Student: How does a small helical binder cover a site where oily and aromatic side chains lie beside charged ones? The target is a polymerase nucleotidyl transferase domain-containing protein from Bacteroidales, or possibly one domain of it.

The target sequence is MRLTRKQTICDIPILKIRDYFDHIRPALISPEMISEQFDLNKEKTKELIDVLLSEGYIEAAKKKGKYQLTIKGQALCVARYTNPLNKEKADKLFKEFMERVEEINSNEFYLYRVSKIVLFGSYIDPEKTDYSDIDIAFELSRKAKSHEEFMEMDEQRIKEAELAGKSFPSFFDQIGYTERVVLLKMKNKCRYISLHRMYDGILNITKTKQVYP

The starting minibinder, 74 residues long, is GLSNAEQYERFKEHMREVLRDLLREKPAVARRELVAAMRERFPQYPAADIIIFINHLGFDGPEPIDLEELLSLI

Co-folded model of the target and the binder:
């Protein structure tokens, strides 16, 4: 779950609600606590509670007249905040992302090439003027011409990493290494880039736009 | 505990069991179906790890996974 500064519930910034819930948990919540915390009259307190219930952030506790956080309410407590991107900044970040894709594809150090890029989410919505992130689905393919050649190159990269001091806690971390190097290059620690595999189920239920090739 | 080599052999043996069971019903399965079958039988393996292994063997596309081909590689 990600939050923005603009989000409110009953004209209260959702970030203030998050901070309050995080502060008081695991204690039960009463209408009086909410009224006091947000300086609300009885009517507005009931309105806030009703919305929090209907949106699934809280539920009735066993103790009559008390509430507790749901799983969604617990997720709110740890939700991160991001500033929205405007179109100009989003376009710049996406252009820089595609430059990294070009570097990956042209540089033989990387054992994979990026073979397909598909956009989805708010970035491709013509009605949107700002975005919380840029949702990118990608497909990788191996650069080697055969499975045997790929496995040989992959093993060599893993050995080189181990000799350089990298530790692989599990077999899966080890064999995932050369692909992870490509993914880290694509991501470039950019918090606005959200990477997804083409087999991610979200792509079956949302509008998409192929932008590469 | 187990070394990476021992983890690899243990995982391969578990996957062979699942593949042989699936193969009794059909020659190929969707990626999600193989992951689900592995998770049902061996819940200690996160879905992400199963996917890393499948991709590492070259089954990294959206196409159904040929069960005999995968079995032949492990």
């Amino acid at each position: 779950m990600r939050l923005t500064r603009k989000q409110t519930i009953c004209d209260i910034p959702i970030l203030k609600i998050r901070d309050y819930f995080d502060h008081i948990r695991p204690a039960l919540i009463s209408p009086e606590m909410i009224s006091e915390q947000f300086d609300l009259n009885k009517e507005k307190t009931k309105e806030l509670i009703d919305v929090l219930l209907s949106e699934g952030y809280i539920e009735a506790a066993k103790k009559k007249g008390k509430y507790q956080l749901t799983i969604k309410g617990q997720a709110l407590c740890v939700a991160r905040y991001t500033n929205p991107l405007n179109k100009e900044k989003a376009d710049k970040l996406f252009k820089e992302f595609m430059e990294r894709v070009e570097e990956i594809n042209s540089n033989e150090f990387y054992l994979y090439r990026v073979s397909k890029i598909v956009l989805f989410g708010s970035y491709i919505d013509p009605e949107k003027t700002d975005y919380s992130d840029i949702d990118i689905a990608f497909e990788l393919s191996r650069k080697a011409k055969s499975h045997e050649e790929f496995m040989e190159m992959d093993e060599q990269r893993i050995k080189e990493a181990e000799l350089a001091g990298k530790s692989f806690p599990s077999f899966f971390d080890q064999i995932g290494y050369t692909e992870r190097v490509v993914l880290l290059k694509m991501k470039n620690k950019c918090r606005y880039i959200s990477l997804h595999r083409m087999y991610d189920g979200i792509l079956n239920i949302t509008k998409t736009k192929q932008v590469y090739p | 505990g187990l070394s990476n080599a021992e983890q690899y052999e243990r995982f391969k043996e578990h996957m062979r069991e699942v593949l042989r069971d699936l193969l009794r019903e059909k020659p190929a399965v969707a990626r999600r179906e193989l992951v689900a079958a592995m998770r049902e039988r061996f819940p200690q393996y996160p879905a992400a790890d199963i996917i890393i292994f499948i991709n590492h063997l070259g089954f990294d596309g959206p196409e159904p996974i040929d069960l005999e081909e995968l079995l032949s590689l492990i």

Tutor: It has to shield the nonpolar groups from water while leaving the polar ones suitable partners. At the start, binder helix 1 lies against the target's Phe171 and Phe172, while helix 3 also reaches its Ile175, Met151, Arg142 and Tyr199. All the structures and binding outcomes here are computed estimates, and none has been measured.

Student: What does Ile51→Asn do in the binder's helix 3?

Tutor: It is predicted to stabilize the complex, and this design becomes the current lead. Both side chains only graze the target's Tyr199, so direct contact does not explain the gain. Elsewhere, hydrogen bonds appear from binder Asn4 to the backbone of target Ser170, from binder His56 to target Asp154, and from the backbone of binder Leu57 to target Arg142. The binder may settle a little differently.

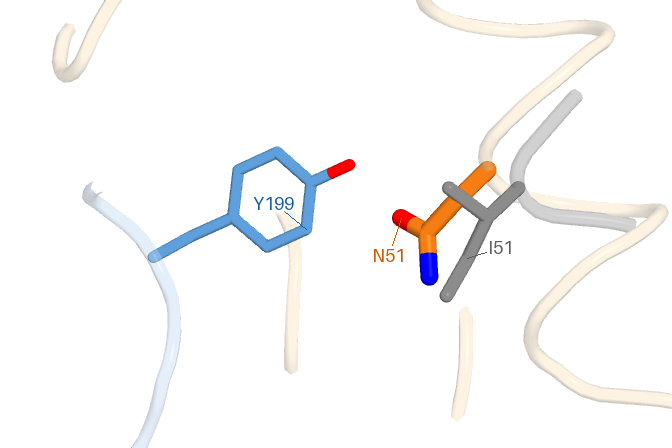
Ile51→Asn is shown beside target Tyr199, with the old side chain gray, the new one orange and the target blue. Throughout, dashed lines are the polar contacts of just the one model drawn; a bond that most other predictions lack is treated as absent in the text.

Student: And Gly58→Gln, in the loop after that helix?

Tutor: That is predicted to be harmful, so glycine stays. Glutamine rests against target Arg142, which glycine hardly reaches, but the new hydrogen bonds of binder His56 and Leu57 disappear, and binder Leu73 leaves target His147. Added contacts with target Tyr199 and Ile175 apparently do not compensate. The loop may need glycine's flexibility.

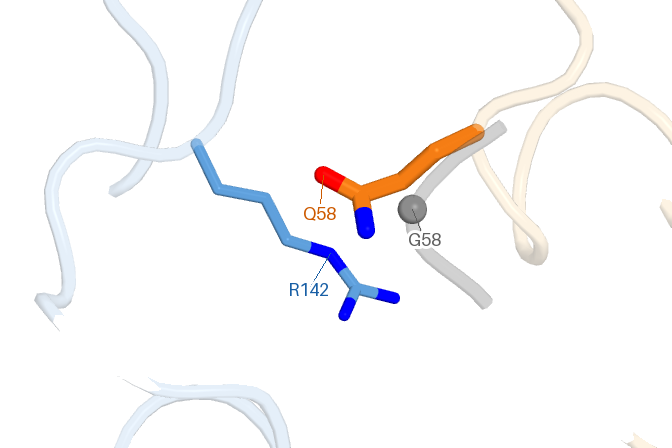
Gly58→Gln is shown with target Arg142.

Student: What about Asp60→Gln, in the same loop?

Tutor: The change is predicted to be helpful and joins Asn51 in the current lead. Aspartate only skims the target's Glu139 and Leu140. Glutamine lies against Leu140 and hydrogen bonds to target Glu179 and Arg197, while binder Pro62 gains contact with target Tyr199. A neutral amide can both donate and accept hydrogen bonds, and it probably sits more comfortably near those glutamates than a negative charge does.

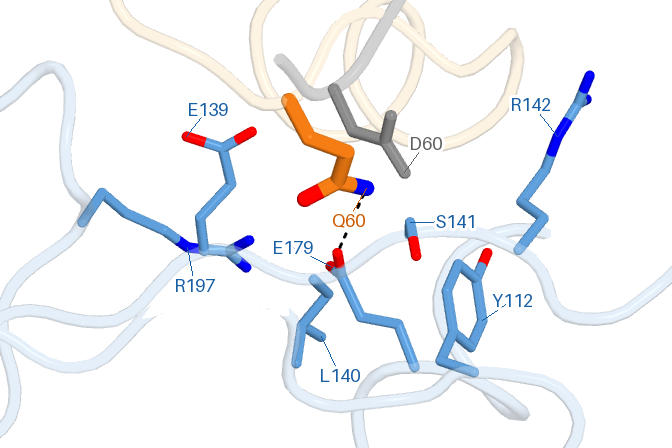
Asp60→Gln is shown among target residues including Glu139, Leu140, Glu179 and Arg197.

Student: How does Asp49→Gly fare, back in helix 3?

Tutor: It is predicted to stabilize the complex, so the current lead now carries Gly49, Asn51 and Gln60. Aspartate presses against target Phe172, whereas glycine scarcely meets it, and binder Tyr8 gains contact with target Ile175. Glycine usually costs a helix some stability, but clearing bulk and charge from beside a nonpolar ring may be worth more here.

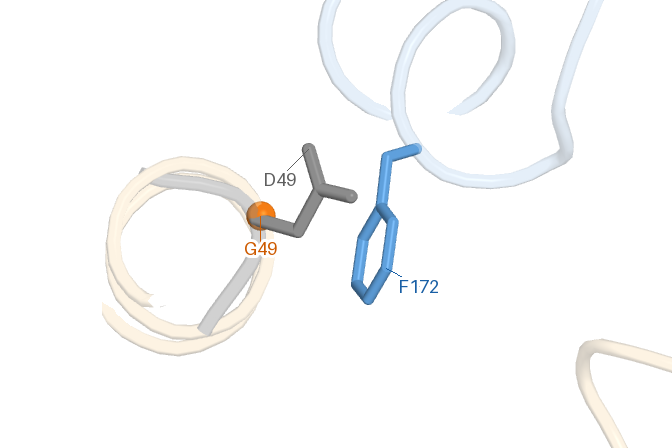
Asp49→Gly is shown next to target Phe172.

Student: What happens with Tyr8→Trp in helix 1?

Tutor: Tryptophan is predicted to destabilize the complex and is not kept. It retains tyrosine's contacts with target Phe171 and Ile175 and adds Met151, so the contacts alone do not explain the loss. Perhaps the larger ring fits the space less well.

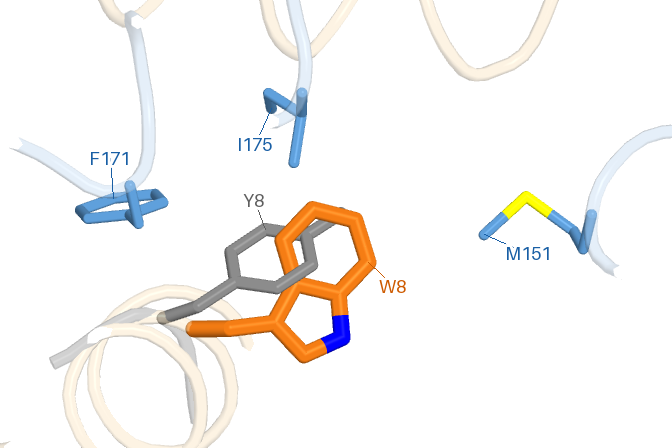
Tyr8→Trp is shown with target Met151, Phe171 and Ile175.

Student: And Asn4→Leu, a turn earlier?

Tutor: It is predicted to be harmless but no better, so Asn4 stays. Asparagine hydrogen bonds to the target backbone at Phe168, Ser170 and Phe171. Leucine's side chain cannot, and it keeps only a contact with Ser170. Those bonds may bring little net benefit, since water can satisfy the same groups.

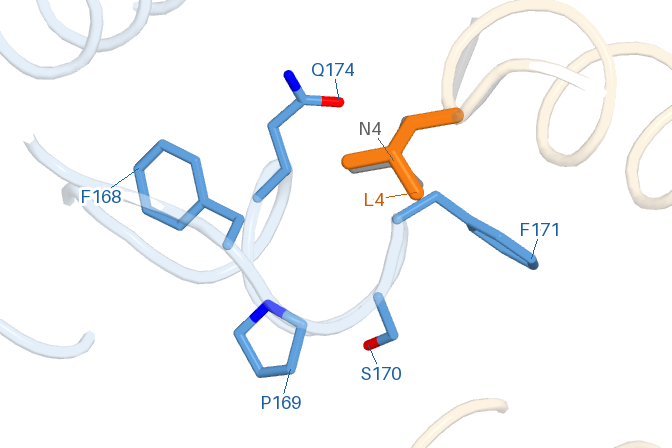
Asn4→Leu is shown near target residues including Phe168, Ser170 and Phe171.

Student: What does Leu57→Met do at the end of helix 3?

Tutor: The predicted effect is neutral, and the current lead stands. Leucine brushes the target's Arg142 and His147, while methionine settles against His147 and Met151. The cost of ordering a flexible side chain may offset the closer fit.

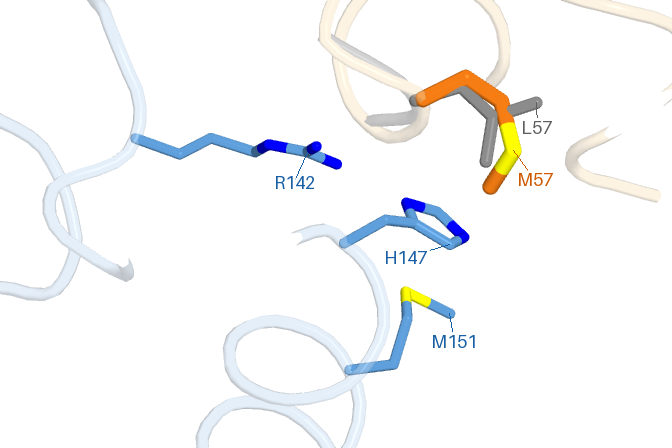
Leu57→Met is shown with target Arg142, His147 and Met151.

Student: How about Leu73→Phe in helix 4?

Tutor: This is predicted to be harmless, with no gain to carry forward. Either side chain leans on target His147, and an aromatic ring seems to offer nothing there beyond the nonpolar surface that leucine supplies.

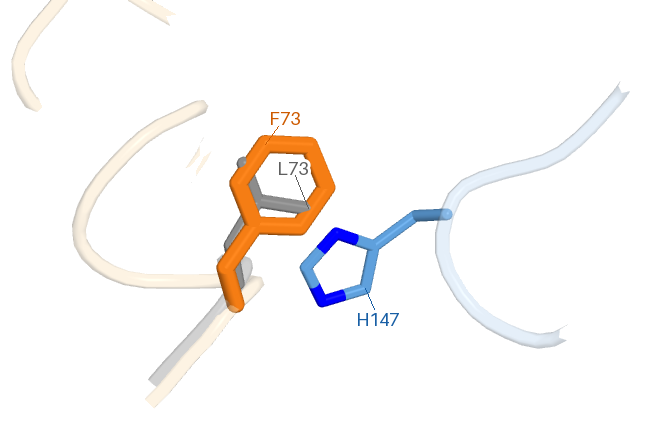
Leu73→Phe is shown beside target His147.

Student: What comes of Gln60→Asn, in the loop?

Tutor: It is predicted to leave stability about the same, so Gln60 remains. The shorter amide still meets target Leu140 but loses the hydrogen bonds to Glu179 and Arg197. Meanwhile, the backbone of binder Leu57 bonds to target Arg142, and binder Glu63 comes near the like charge of target Glu139. Since either amide serves, the earlier gain probably owes more to removing aspartate's charge, or to contact with Leu140, than to glutamine's hydrogen bonds.

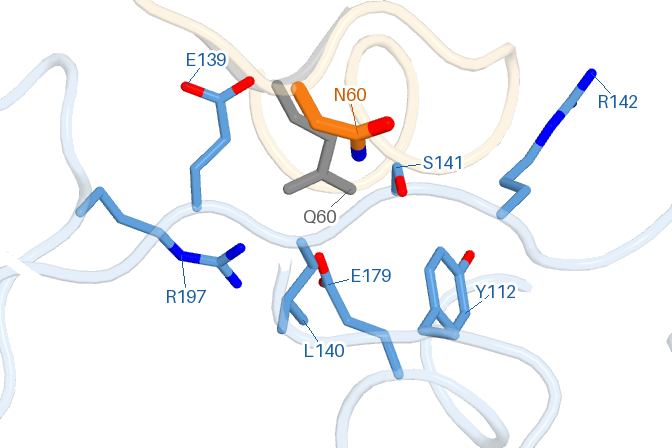
Gln60→Asn is shown among target residues including Glu139, Leu140, Glu179 and Arg197.

Student: And Gly49→Met in helix 3?

Tutor: Methionine is predicted to be harmful, and the current lead keeps glycine. Fuller contact with target Phe172 returns, but binder Asn4 loses its hydrogen bond to the backbone of target Phe171. Both charged aspartate and nonpolar methionine do worse than glycine, which suggests that this position mainly needs to leave room.

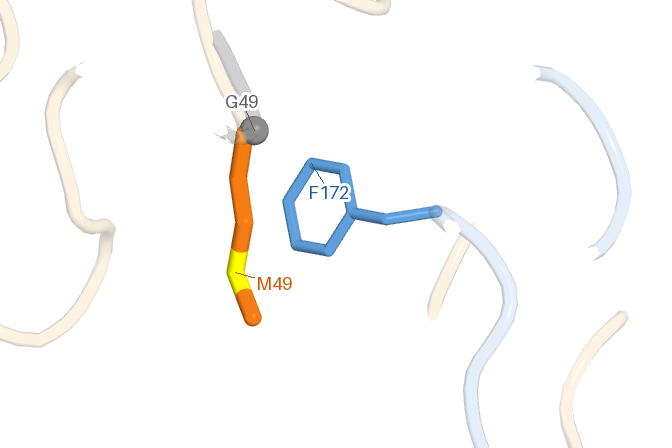
Gly49→Met is shown next to target Phe172.

Student: What about Pro62→Ala, in the loop before helix 4?

Tutor: The prediction is for little difference, so proline stays. Its ring lies against target Met198 and Tyr199, which alanine only just reaches. That contact appears to be dispensable.

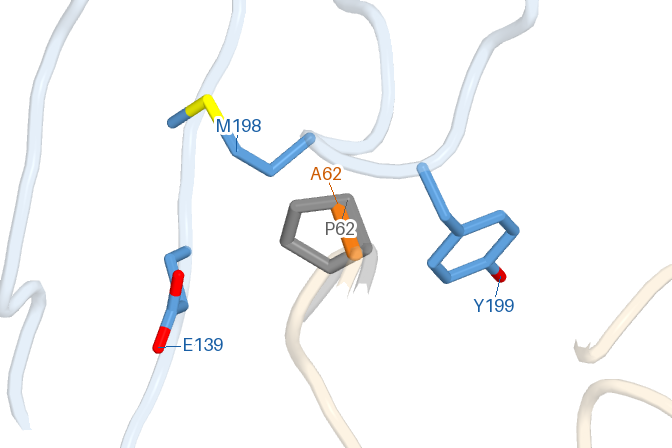
Pro62→Ala is shown with target Glu139, Met198 and Tyr199.

Student: How does Gln7→Ala do in helix 1?

Tutor: It is predicted to be neither helpful nor harmful, and it is not adopted. Alanine touches target Phe171 as glutamine does, so the part of the side chain nearest the backbone may be all that is needed.

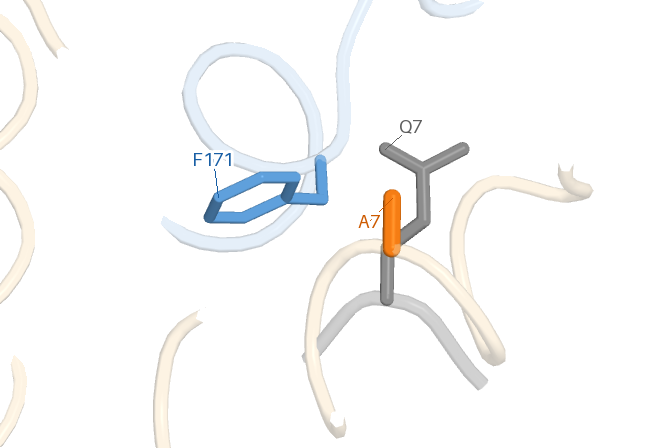
Gln7→Ala is shown beside target Phe171.

Student: And Phe11→Ile, a turn farther along?

Tutor: That change is predicted to destabilize the complex, so Phe11 is retained. Both residues contact target Phe171 and Phe172, but with isoleucine other contacts shift. Binder Asn4 gains target Gln174 while losing its hydrogen bond to Phe168 and its close fit against Ser170, and binder Pro62 leaves target Tyr199. A flat ring may seat the helix against the target's phenylalanines better than a branched side chain can.

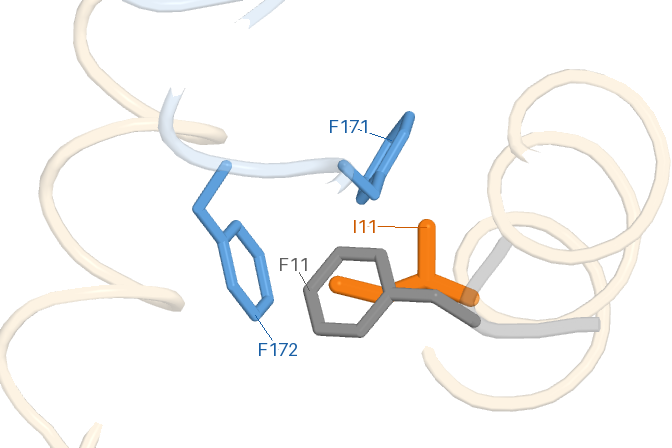
Phe11→Ile is shown with target Phe171 and Phe172.

Student: What does Ile50→Val do in helix 3?

Tutor: Valine is predicted to be harmless, without displacing the current lead. Both residues make only glancing contact with target Phe172, so trimming a carbon probably takes little from the interface.

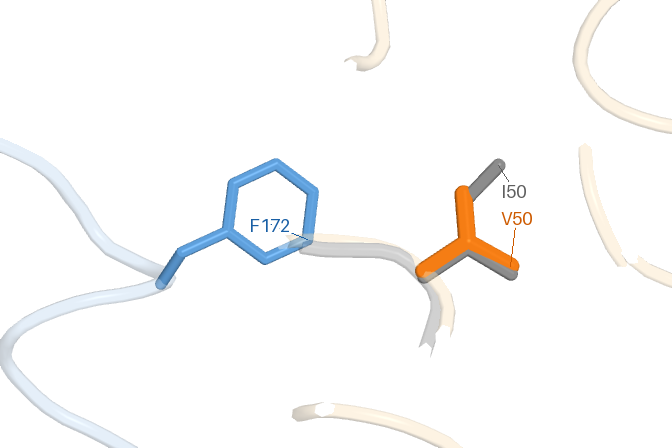
Ile50→Val is shown near target Phe172.

Student: And Ile50→Thr?

Tutor: It too is predicted to be neutral, and isoleucine stays. Threonine adds a hydroxyl but remains at the fringe of target Phe172. The interface seems indifferent to modest shifts in size or polarity here.

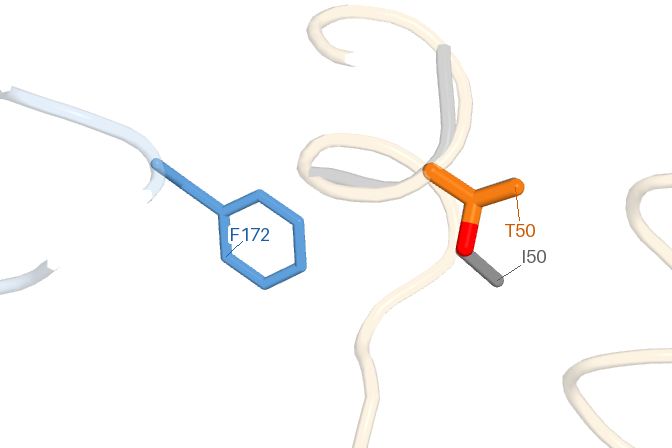
Ile50→Thr is shown near target Phe172.

Student: Which design comes out best overall?

Tutor: The one combining Ile51→Asn, Asp60→Gln and Asp49→Gly. It is predicted to form a far more stable complex than the start, and its interface is modelled with confidence.

Its sequence is GLSNAEQYERFKEHMREVLRDLLREKPAVARRELVAAMRERFPQYPAAGINIFINHLGFQGPEPIDLEELLSLI

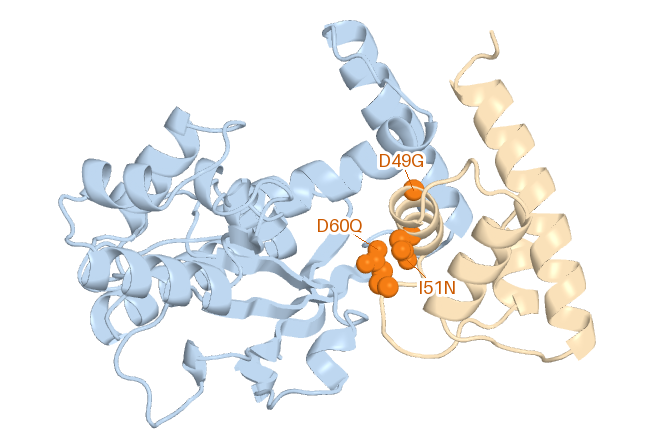
The whole final complex is shown with the target pale blue, the binder pale orange and the side chains that differ from the start as orange spheres.

Student: So what does this target want from a binder?

Tutor: The predictions favor an aromatic and nonpolar face over the target's Phe171, Phe172 and Ile175. Binder Tyr8 and Phe11 supply it, along with Tyr45, Pro46, Ile52 and Phe53. Binder His56 reaches target Arg142, Phe150 and Met151, and binder Arg31 and Asn55 meet target Tyr199. Of these positions, only 8 and 11 are varied, so the case for the others rests on contacts alone.

Around that face, the predictions favor glycine at binder positions 49 and 58, asparagine over isoleucine at 51, and a neutral amide at 60. Positions 4, 7, 50, 57, 62 and 73 tolerate the alternatives tried. The predictions argue against aspartate at 60, added bulk at 49 or 58, tryptophan at 8 and isoleucine at 11, even where the new side chain touches more of the target.